# Nanobody design against Vagococcus acidifermentans acylphosphatase

The target is acylphosphatase from Vagococcus acidifermentans, possibly just one domain of it, and the binder is a 122-residue nanobody.

Target sequence: MPDFPETELIAKRLIFSGNVQGVGFRQQFSLIAKKVGVTGWVRNLPDGRVESLVQGTEEKIAFLISYMQQQKRLFIRDVAEEQRDVSSELSHFSILY

Starting nanobody: QVQLQESGGGLVQAGGSLRLSCAASGRTFSRFSMGWFRQAPGKEREFVAAVFWKNGFTYNADSVKGRFTISRDNAKNTVSLQMNSLKPEDTAVYYCAAIEFDDDDLTIIIYWGQGTQVTVSS

Predicted complex (target, then binder):
Amino acid sequence: MPDFPETELIAKRLIFSGNVQGVGFRQQFSLIAKKVGVTGWVRNLPDGRVESLVQGTEEKIAFLISYMQQQKRLFIRDVAEEQRDVSSELSHFSILY
Amino acid sequence: QVQLQESGGGLVQAGGSLRLSCAASGRTFSRFSMGWFRQAPGKEREFVAAVFWKNGFTYNADSVKGRFTISRDNAKNTVSLQMNSLKPEDTAVYYCAAIEFDDDDLTIIIYWGQGTQVTVSS
């Protein structure tokens, strides 16, 4: 079976609404992002939402969002997405507090 | 050990519609997501859409949102891509993909079809 050629890197700002704070979201999000090779960061917002900047191939970002949608301890009501410029300086994934 | 066969490609005028289909054989796909990628001449391959295995969550690339609809029949191990409002920019070879996430290793493995040509004339 042929390997997947690497697709184009993109960057997106994501805003997750729903029951997303106090349920281990940031820790799980960071774990999966690191494993699949998505770089960027994730943080809680004061209004109860979760914000992330993600950089990776679009299928990896889609997978990360899907994985979080499937977690029983949380509920994502909405994911807002905004395109951002790719940055060579985003080399790992961090939780911001 | 996974074989994927696309069908439904062809020539269509701008504004038209096509429906692609992909049949999977080999392992049972209870833990596979299914998706479509495309590659236009002179461009890198890009993600089009996916449907994820556990809850049926779908995700479309920004370039096709509102125009393409991915759907899946787990009993038949098939995935389809309904393409509406086609544009010349959608001209590409469309590849079916099976996407395996291994929960134990937390890895992504992608299996490819052979591709089907879609050409949208202006």

The site combines a helical face of the target (L31 to V36 and E58 to Q70), its N-terminal loop (M1 to T7) and the strand residues K12 and E81. Numbering is sequential along each chain rather than following an antibody scheme. All structures and binding effects here are computed, not measured, and may be mistaken.

## 1. F32W/F52Y/K54N

This mutant is predicted to bind more tightly than the start. In the binder's CDR2, Y52 keeps the old phenylalanine's packing on target A62, F63 and S66, while positions 54 and 55 stop packing on Q70. CDR1 position 32 has no steady contact either way. The unchanged binder W53 gains packing on F63 and hydrogen bonds to S66, including its backbone. That may explain the gain, though no single replacement can be credited. All three carry forward in the best design so far.

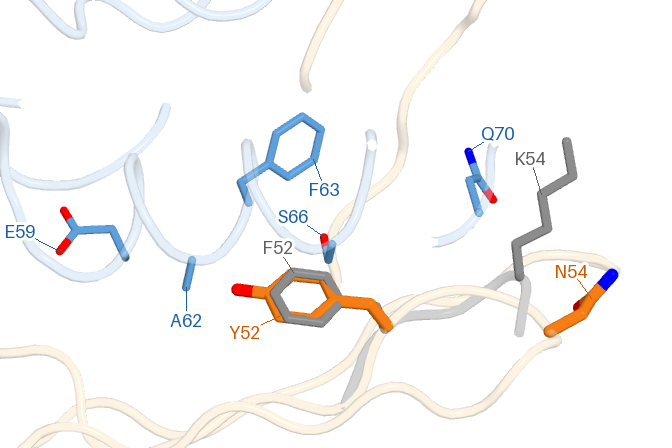
F52Y and K54N near target A62, F63, S66 and Q70, with old side chains gray, new ones orange and target residues blue. Here and below, any dashes link polar atoms that lie close in one sampled model; the text goes by what most predictions agree on, which may be fewer bonds.

## 2. F57W

Predicted affinity is lower than for the best design so far. Both rings at this CDR2 position lie against target I65, S66 and Q69, so the contacts do not explain the drop. The bulkier indole may fit less comfortably, and F57 stays.

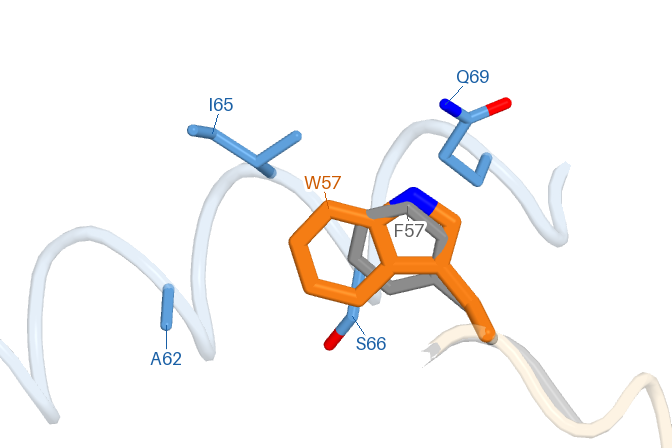
F57W beside target A62, I65, S66 and Q69.

## 3. R31Q/F57S/I108Y

Computed binding goes down sharply, and no reliable complex emerges. Binder R31 only grazes target Q70, but F57 covers I65, and I108 in CDR3 rests on F4 and F63. Shrinking one hydrophobic contact while enlarging another could disturb both patches.

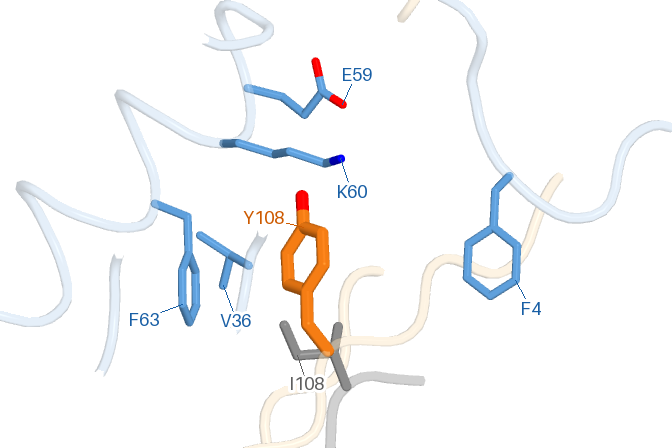
I108Y near target F4, V36 and F63.

## 4. S33T/I109V/I110R

The predicted effect is strongly negative, leaving the binder's placement uncertain. Its S33 and I109 have no steady target contacts, whereas I110 sits against target D3 and F4. Putting a charge beside that phenyl ring is the likeliest cause, though it is not isolated here.

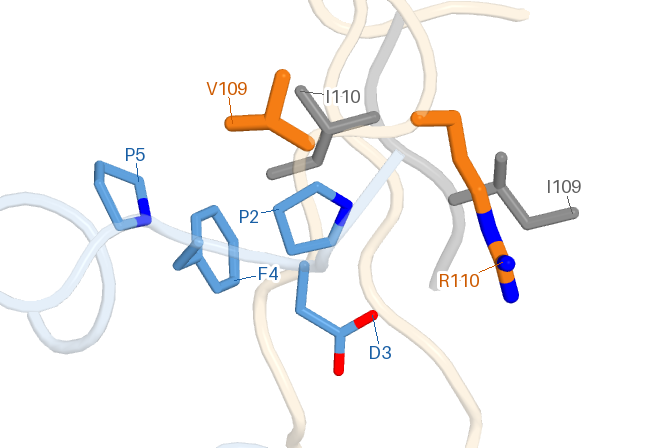
I110R and I109V, overlaid on the earlier pose, near target D3 and F4.

## 5. Y52R/F57Y/I108E

This combination is predicted to be very harmful and gives no dependable binding mode. Binder Y52 and I108 both touch target F63. Charged replacements would probably suit that nonpolar surface poorly, and any contribution from F57Y cannot be separated.

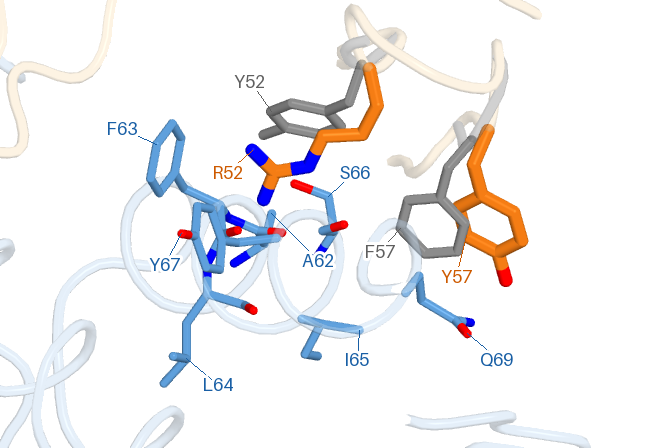
Y52R and F57Y, superposed on the earlier pose, near target F63, I65 and S66.

## 6. R31K/F57Y/D103E

Predicted affinity is much lower. Binder Y57 keeps target S66 and Q69 but loses I65, the longer E103 lacks the hydrogen bond D103 made to Y67, and K31 no longer brushes Q70. Binder W53 also loses its packing and a hydrogen bond at S66, while I108 picks up V36. Even conservative replacements, taken together, appear to loosen the fit along the helix.

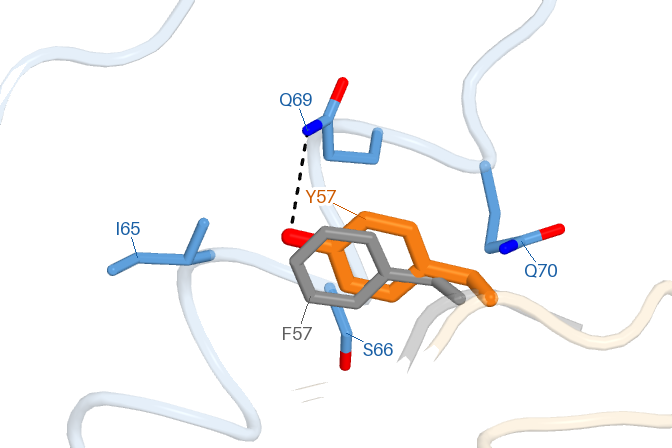
F57Y beside target I65, S66, Q69 and Q70.

## 7. R31H/L106R/I110H

The mutant is predicted to bind far more weakly, with no trustworthy docked structure. In CDR3, L106 lies against target L31, I32 and K35, and makes a backbone hydrogen bond to K35. Arginine would bring like charge near that lysine, while H110 alters the contact with target F4. Either could contribute.

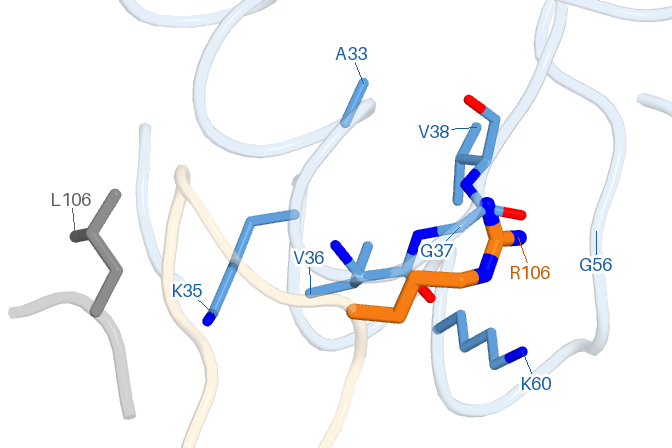
L106R, placed on the earlier pose, near target K35 and V36.

## 8. I110K

Computed binding falls steeply, and the complex cannot be modelled with confidence. Lysine might seem a good partner for target D3, but the binder's isoleucine also packs on F4. This lone replacement suggests that branched, nonpolar packing is worth more here than a possible salt bridge.

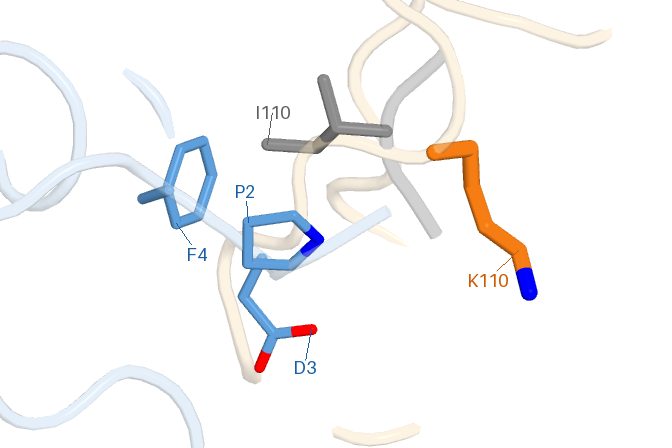
I110K, overlaid on the earlier pose, near target P2, D3 and F4.

## 9. Y59W/I99L/I110V

The predicted effect is heavily negative, with no settled pose. Binder Y59, in CDR2, hydrogen-bonds to target K12 and E81 and packs on A62, I65 and E81. Tryptophan lacks its hydroxyl, which may matter. However, the mutant also trims binder I110 and reshapes I99, which lightly touches target F63.

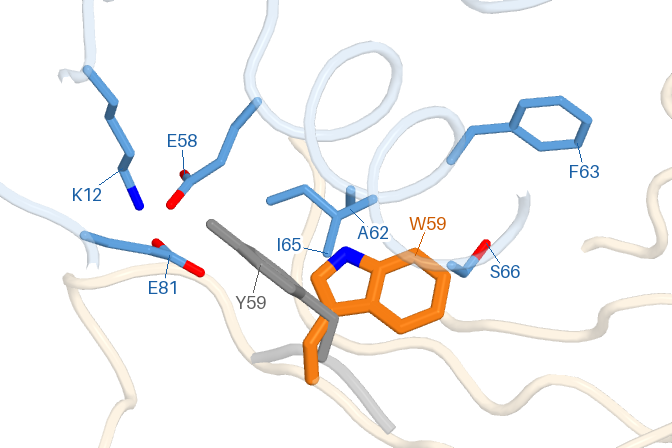
Y59W, superposed on the earlier pose, near target K12, I65 and E81.

## 10. Y52Q

On its own, this replacement is predicted to be very harmful, and the binder finds no convincing position. Flexible, polar glutamine probably cannot reproduce the broad surface that tyrosine presents to target A62, F63 and S66.

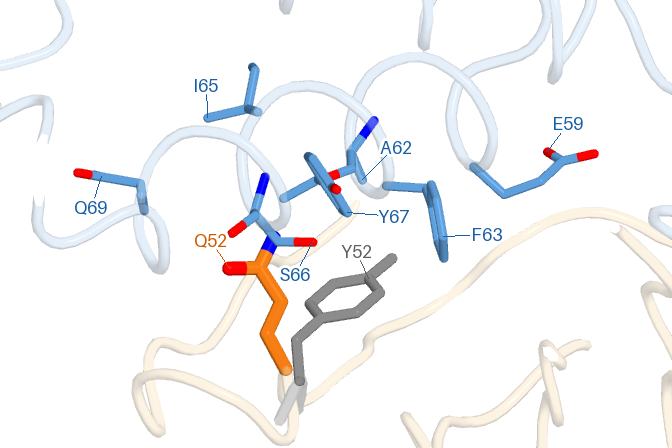
Y52Q, set on the earlier pose, near target A62, F63 and S66.

## 11. Y59R

Predicted affinity drops a long way, and the pose becomes unreliable. Arginine could pair with target E81, but K12 is there too. A neutral hydroxyl can both donate and accept hydrogen bonds, which probably suits this mixed-charge spot better, and the ring also covers target I65.

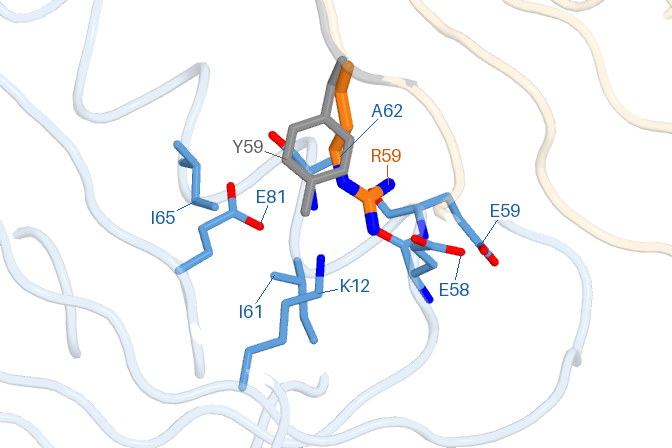
Y59R, overlaid on the earlier pose, near target K12, E58 and E81.

## 12. R31N

Computed binding goes up. Both arginine and asparagine at this CDR1 position only skim target Q70, so the contacts offer no clear explanation. R31N joins F32W/F52Y/K54N in the best design so far, the reference from here on.

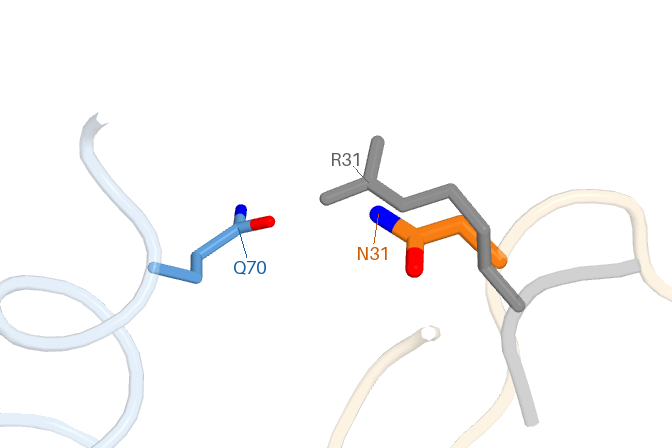
R31N beside target Q70.

## 13. Y52F/F101V/I110T

This mutant is predicted to bind much more weakly and yields no credible complex. Phenylalanine at binder position 52 packed on the helix in the starting design, so the other replacements are stronger suspects. F101V removes a ring from target F63 and Y67, and I110T puts a smaller, more polar group by F4.

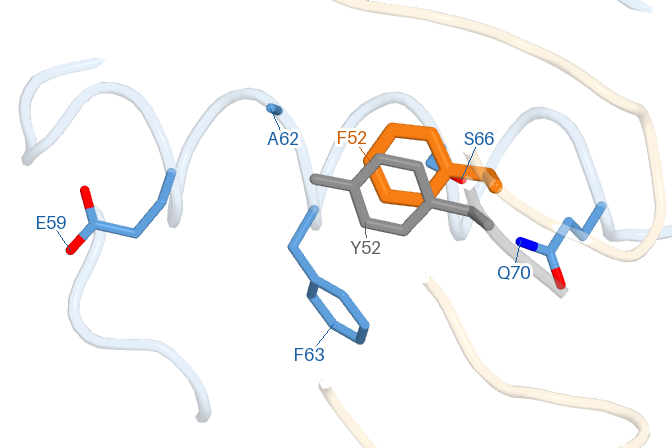
Y52F near target A62, F63 and S66.

## 14. Y52L

The predicted effect is severely negative, and the binding mode is left undefined. Leucine is hydrophobic, yet it fares badly at the target's A62, F63 and S66 patch, as glutamine did. The position seems to need the shape of an aromatic ring.

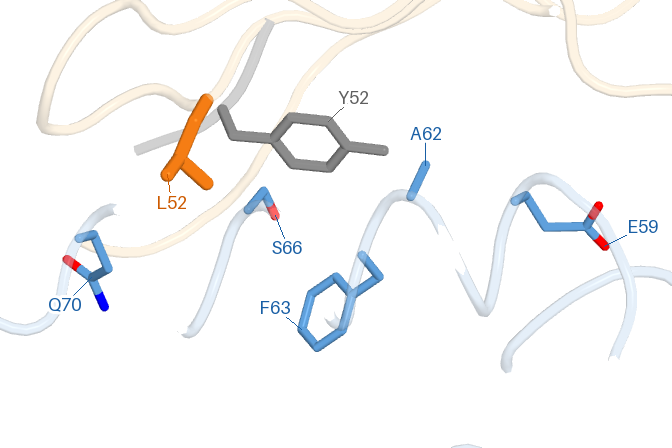
Y52L, placed on the earlier pose, near target A62, F63 and S66.

## 15. Y52L/F57S/Y59D

Predicted affinity is far lower, with no reliable placement. The binder loses three rings that cover the target helix from A62 to Q69, and D59 would bring negative charge near target E81. Y52L alone already causes a large predicted loss, so little can be learned about the others.

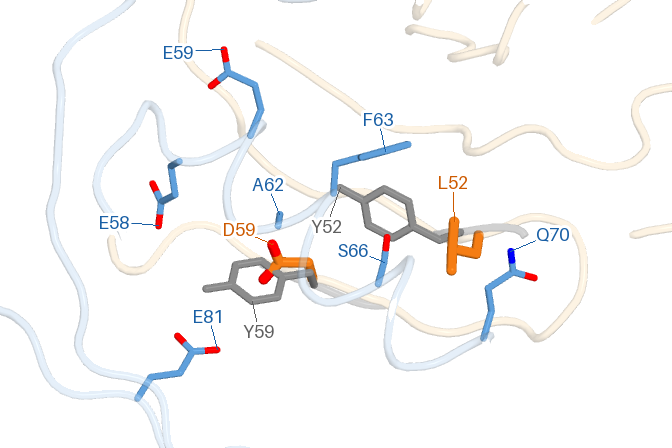
Y59D and Y52L, superposed on the earlier pose, near target A62, F63 and E81.

## 16. N55I/Y59F/Y111M

Computed binding goes down greatly, and the pose is in doubt. Binder N55 has only glancing contact with target Q69 and Q70, and Y111 has no steady contact. Y59F keeps the ring but removes the hydroxyl that links to target K12 and E81, a plausible though unproven cause.

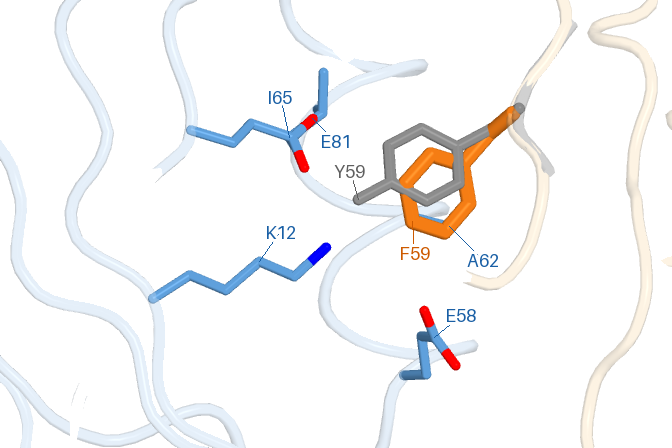
Y59F, overlaid on the earlier pose, near target K12, I65 and E81.

## 17. Y59P/L106N/I108V

Together these are predicted to be highly harmful, and no clear complex forms in the model. Proline gives up the tyrosine's hydrogen bonds and may distort the binder's backbone. N106 offers less nonpolar surface to target L31 and K35, as does V108 to F4 and F63.

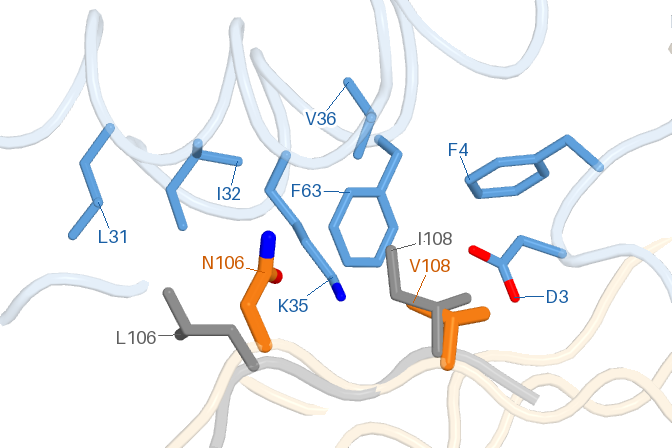
I108V and L106N, set on the earlier pose, near target F4, L31, K35 and F63.

## 18. I108K

The binder is predicted to bind far more weakly, and in a different pose. Its I108 rests on target D3, F4 and F63, whereas K108 packs against and hydrogen-bonds to Q21, outside the original site. A charge between the two target rings is probably unfavorable.

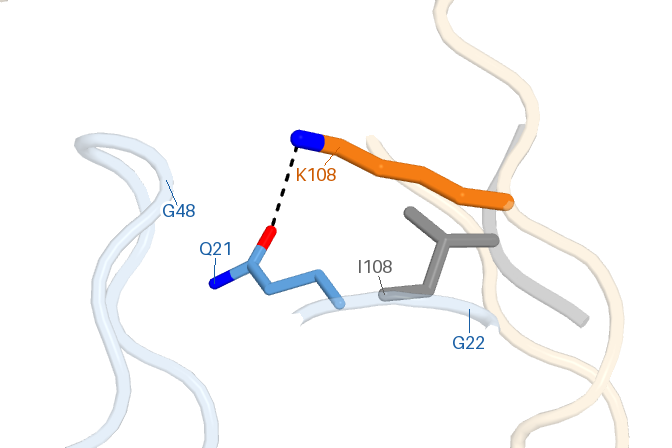
I108K near target Q21, G22 and G48, with the old binder laid onto the new pose.

## 19. F57M/Y59N/I108P

Predicted affinity is much lower, without a dependable structure. Both binder rings over target I65 disappear, asparagine is probably too short to reach K12 and E81, and proline constrains CDR3 where isoleucine met target F4 and F63. Their separate effects are unknown.

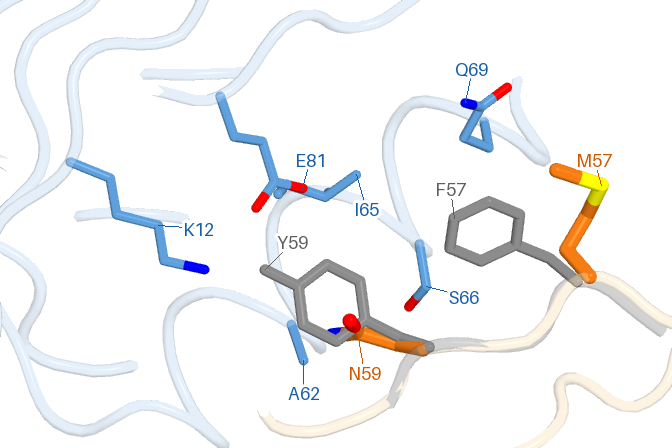
Y59N and F57M, overlaid on the earlier pose, near target K12, I65 and E81.

## What the predictions favor

The best design overall is mutant 12, carrying R31N/F32W/F52Y/K54N. Its predicted affinity is far higher than the start's, with moderate confidence in the modelled interface.

Final nanobody: QVQLQESGGGLVQAGGSLRLSCAASGRTFSNWSMGWFRQAPGKEREFVAAVYWNNGFTYNADSVKGRFTISRDNAKNTVSLQMNSLKPEDTAVYYCAAIEFDDDDLTIIIYWGQGTQVTVSS

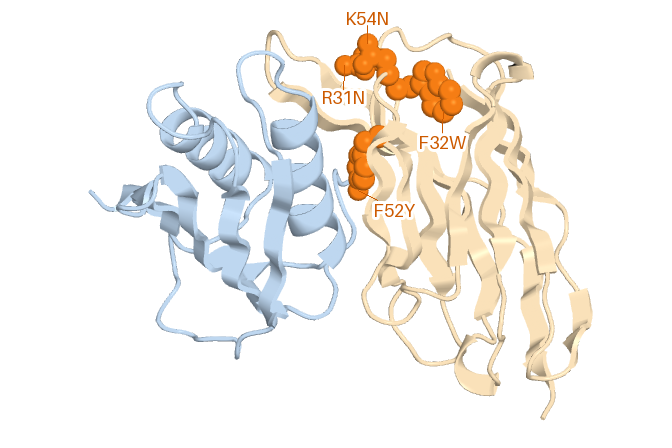
The final complex, with the target pale blue, the binder pale orange and side chains that differ from the start as orange spheres.

Along the target helix from A62 to Q70, the predictions favor aromatic binder residues: Y52, W53 with its hydrogen bonds to S66, and phenylalanine over tryptophan at 57. Binder Y59 supplies both a ring for target I65 and a neutral hydroxyl for K12 and E81.

In CDR3, they favor nonpolar I108 and I110 against target F4, with I108 also reaching F63. Binder F101 and D103 at target Y67, and L106 at L31 and K35, look worth keeping, though none was changed alone. The untested framework adds F37, F47 and W112 packing and a salt bridge from D62 to target K12.

Avoid glutamine or leucine at binder position 52, arginine at 59, and lysine at 108 or 110, even with acidic target residues nearby. The predicted gains come from keeping the aromatic and nonpolar core while changing a tyrosine-compatible ring position and residues at the edge of the interface.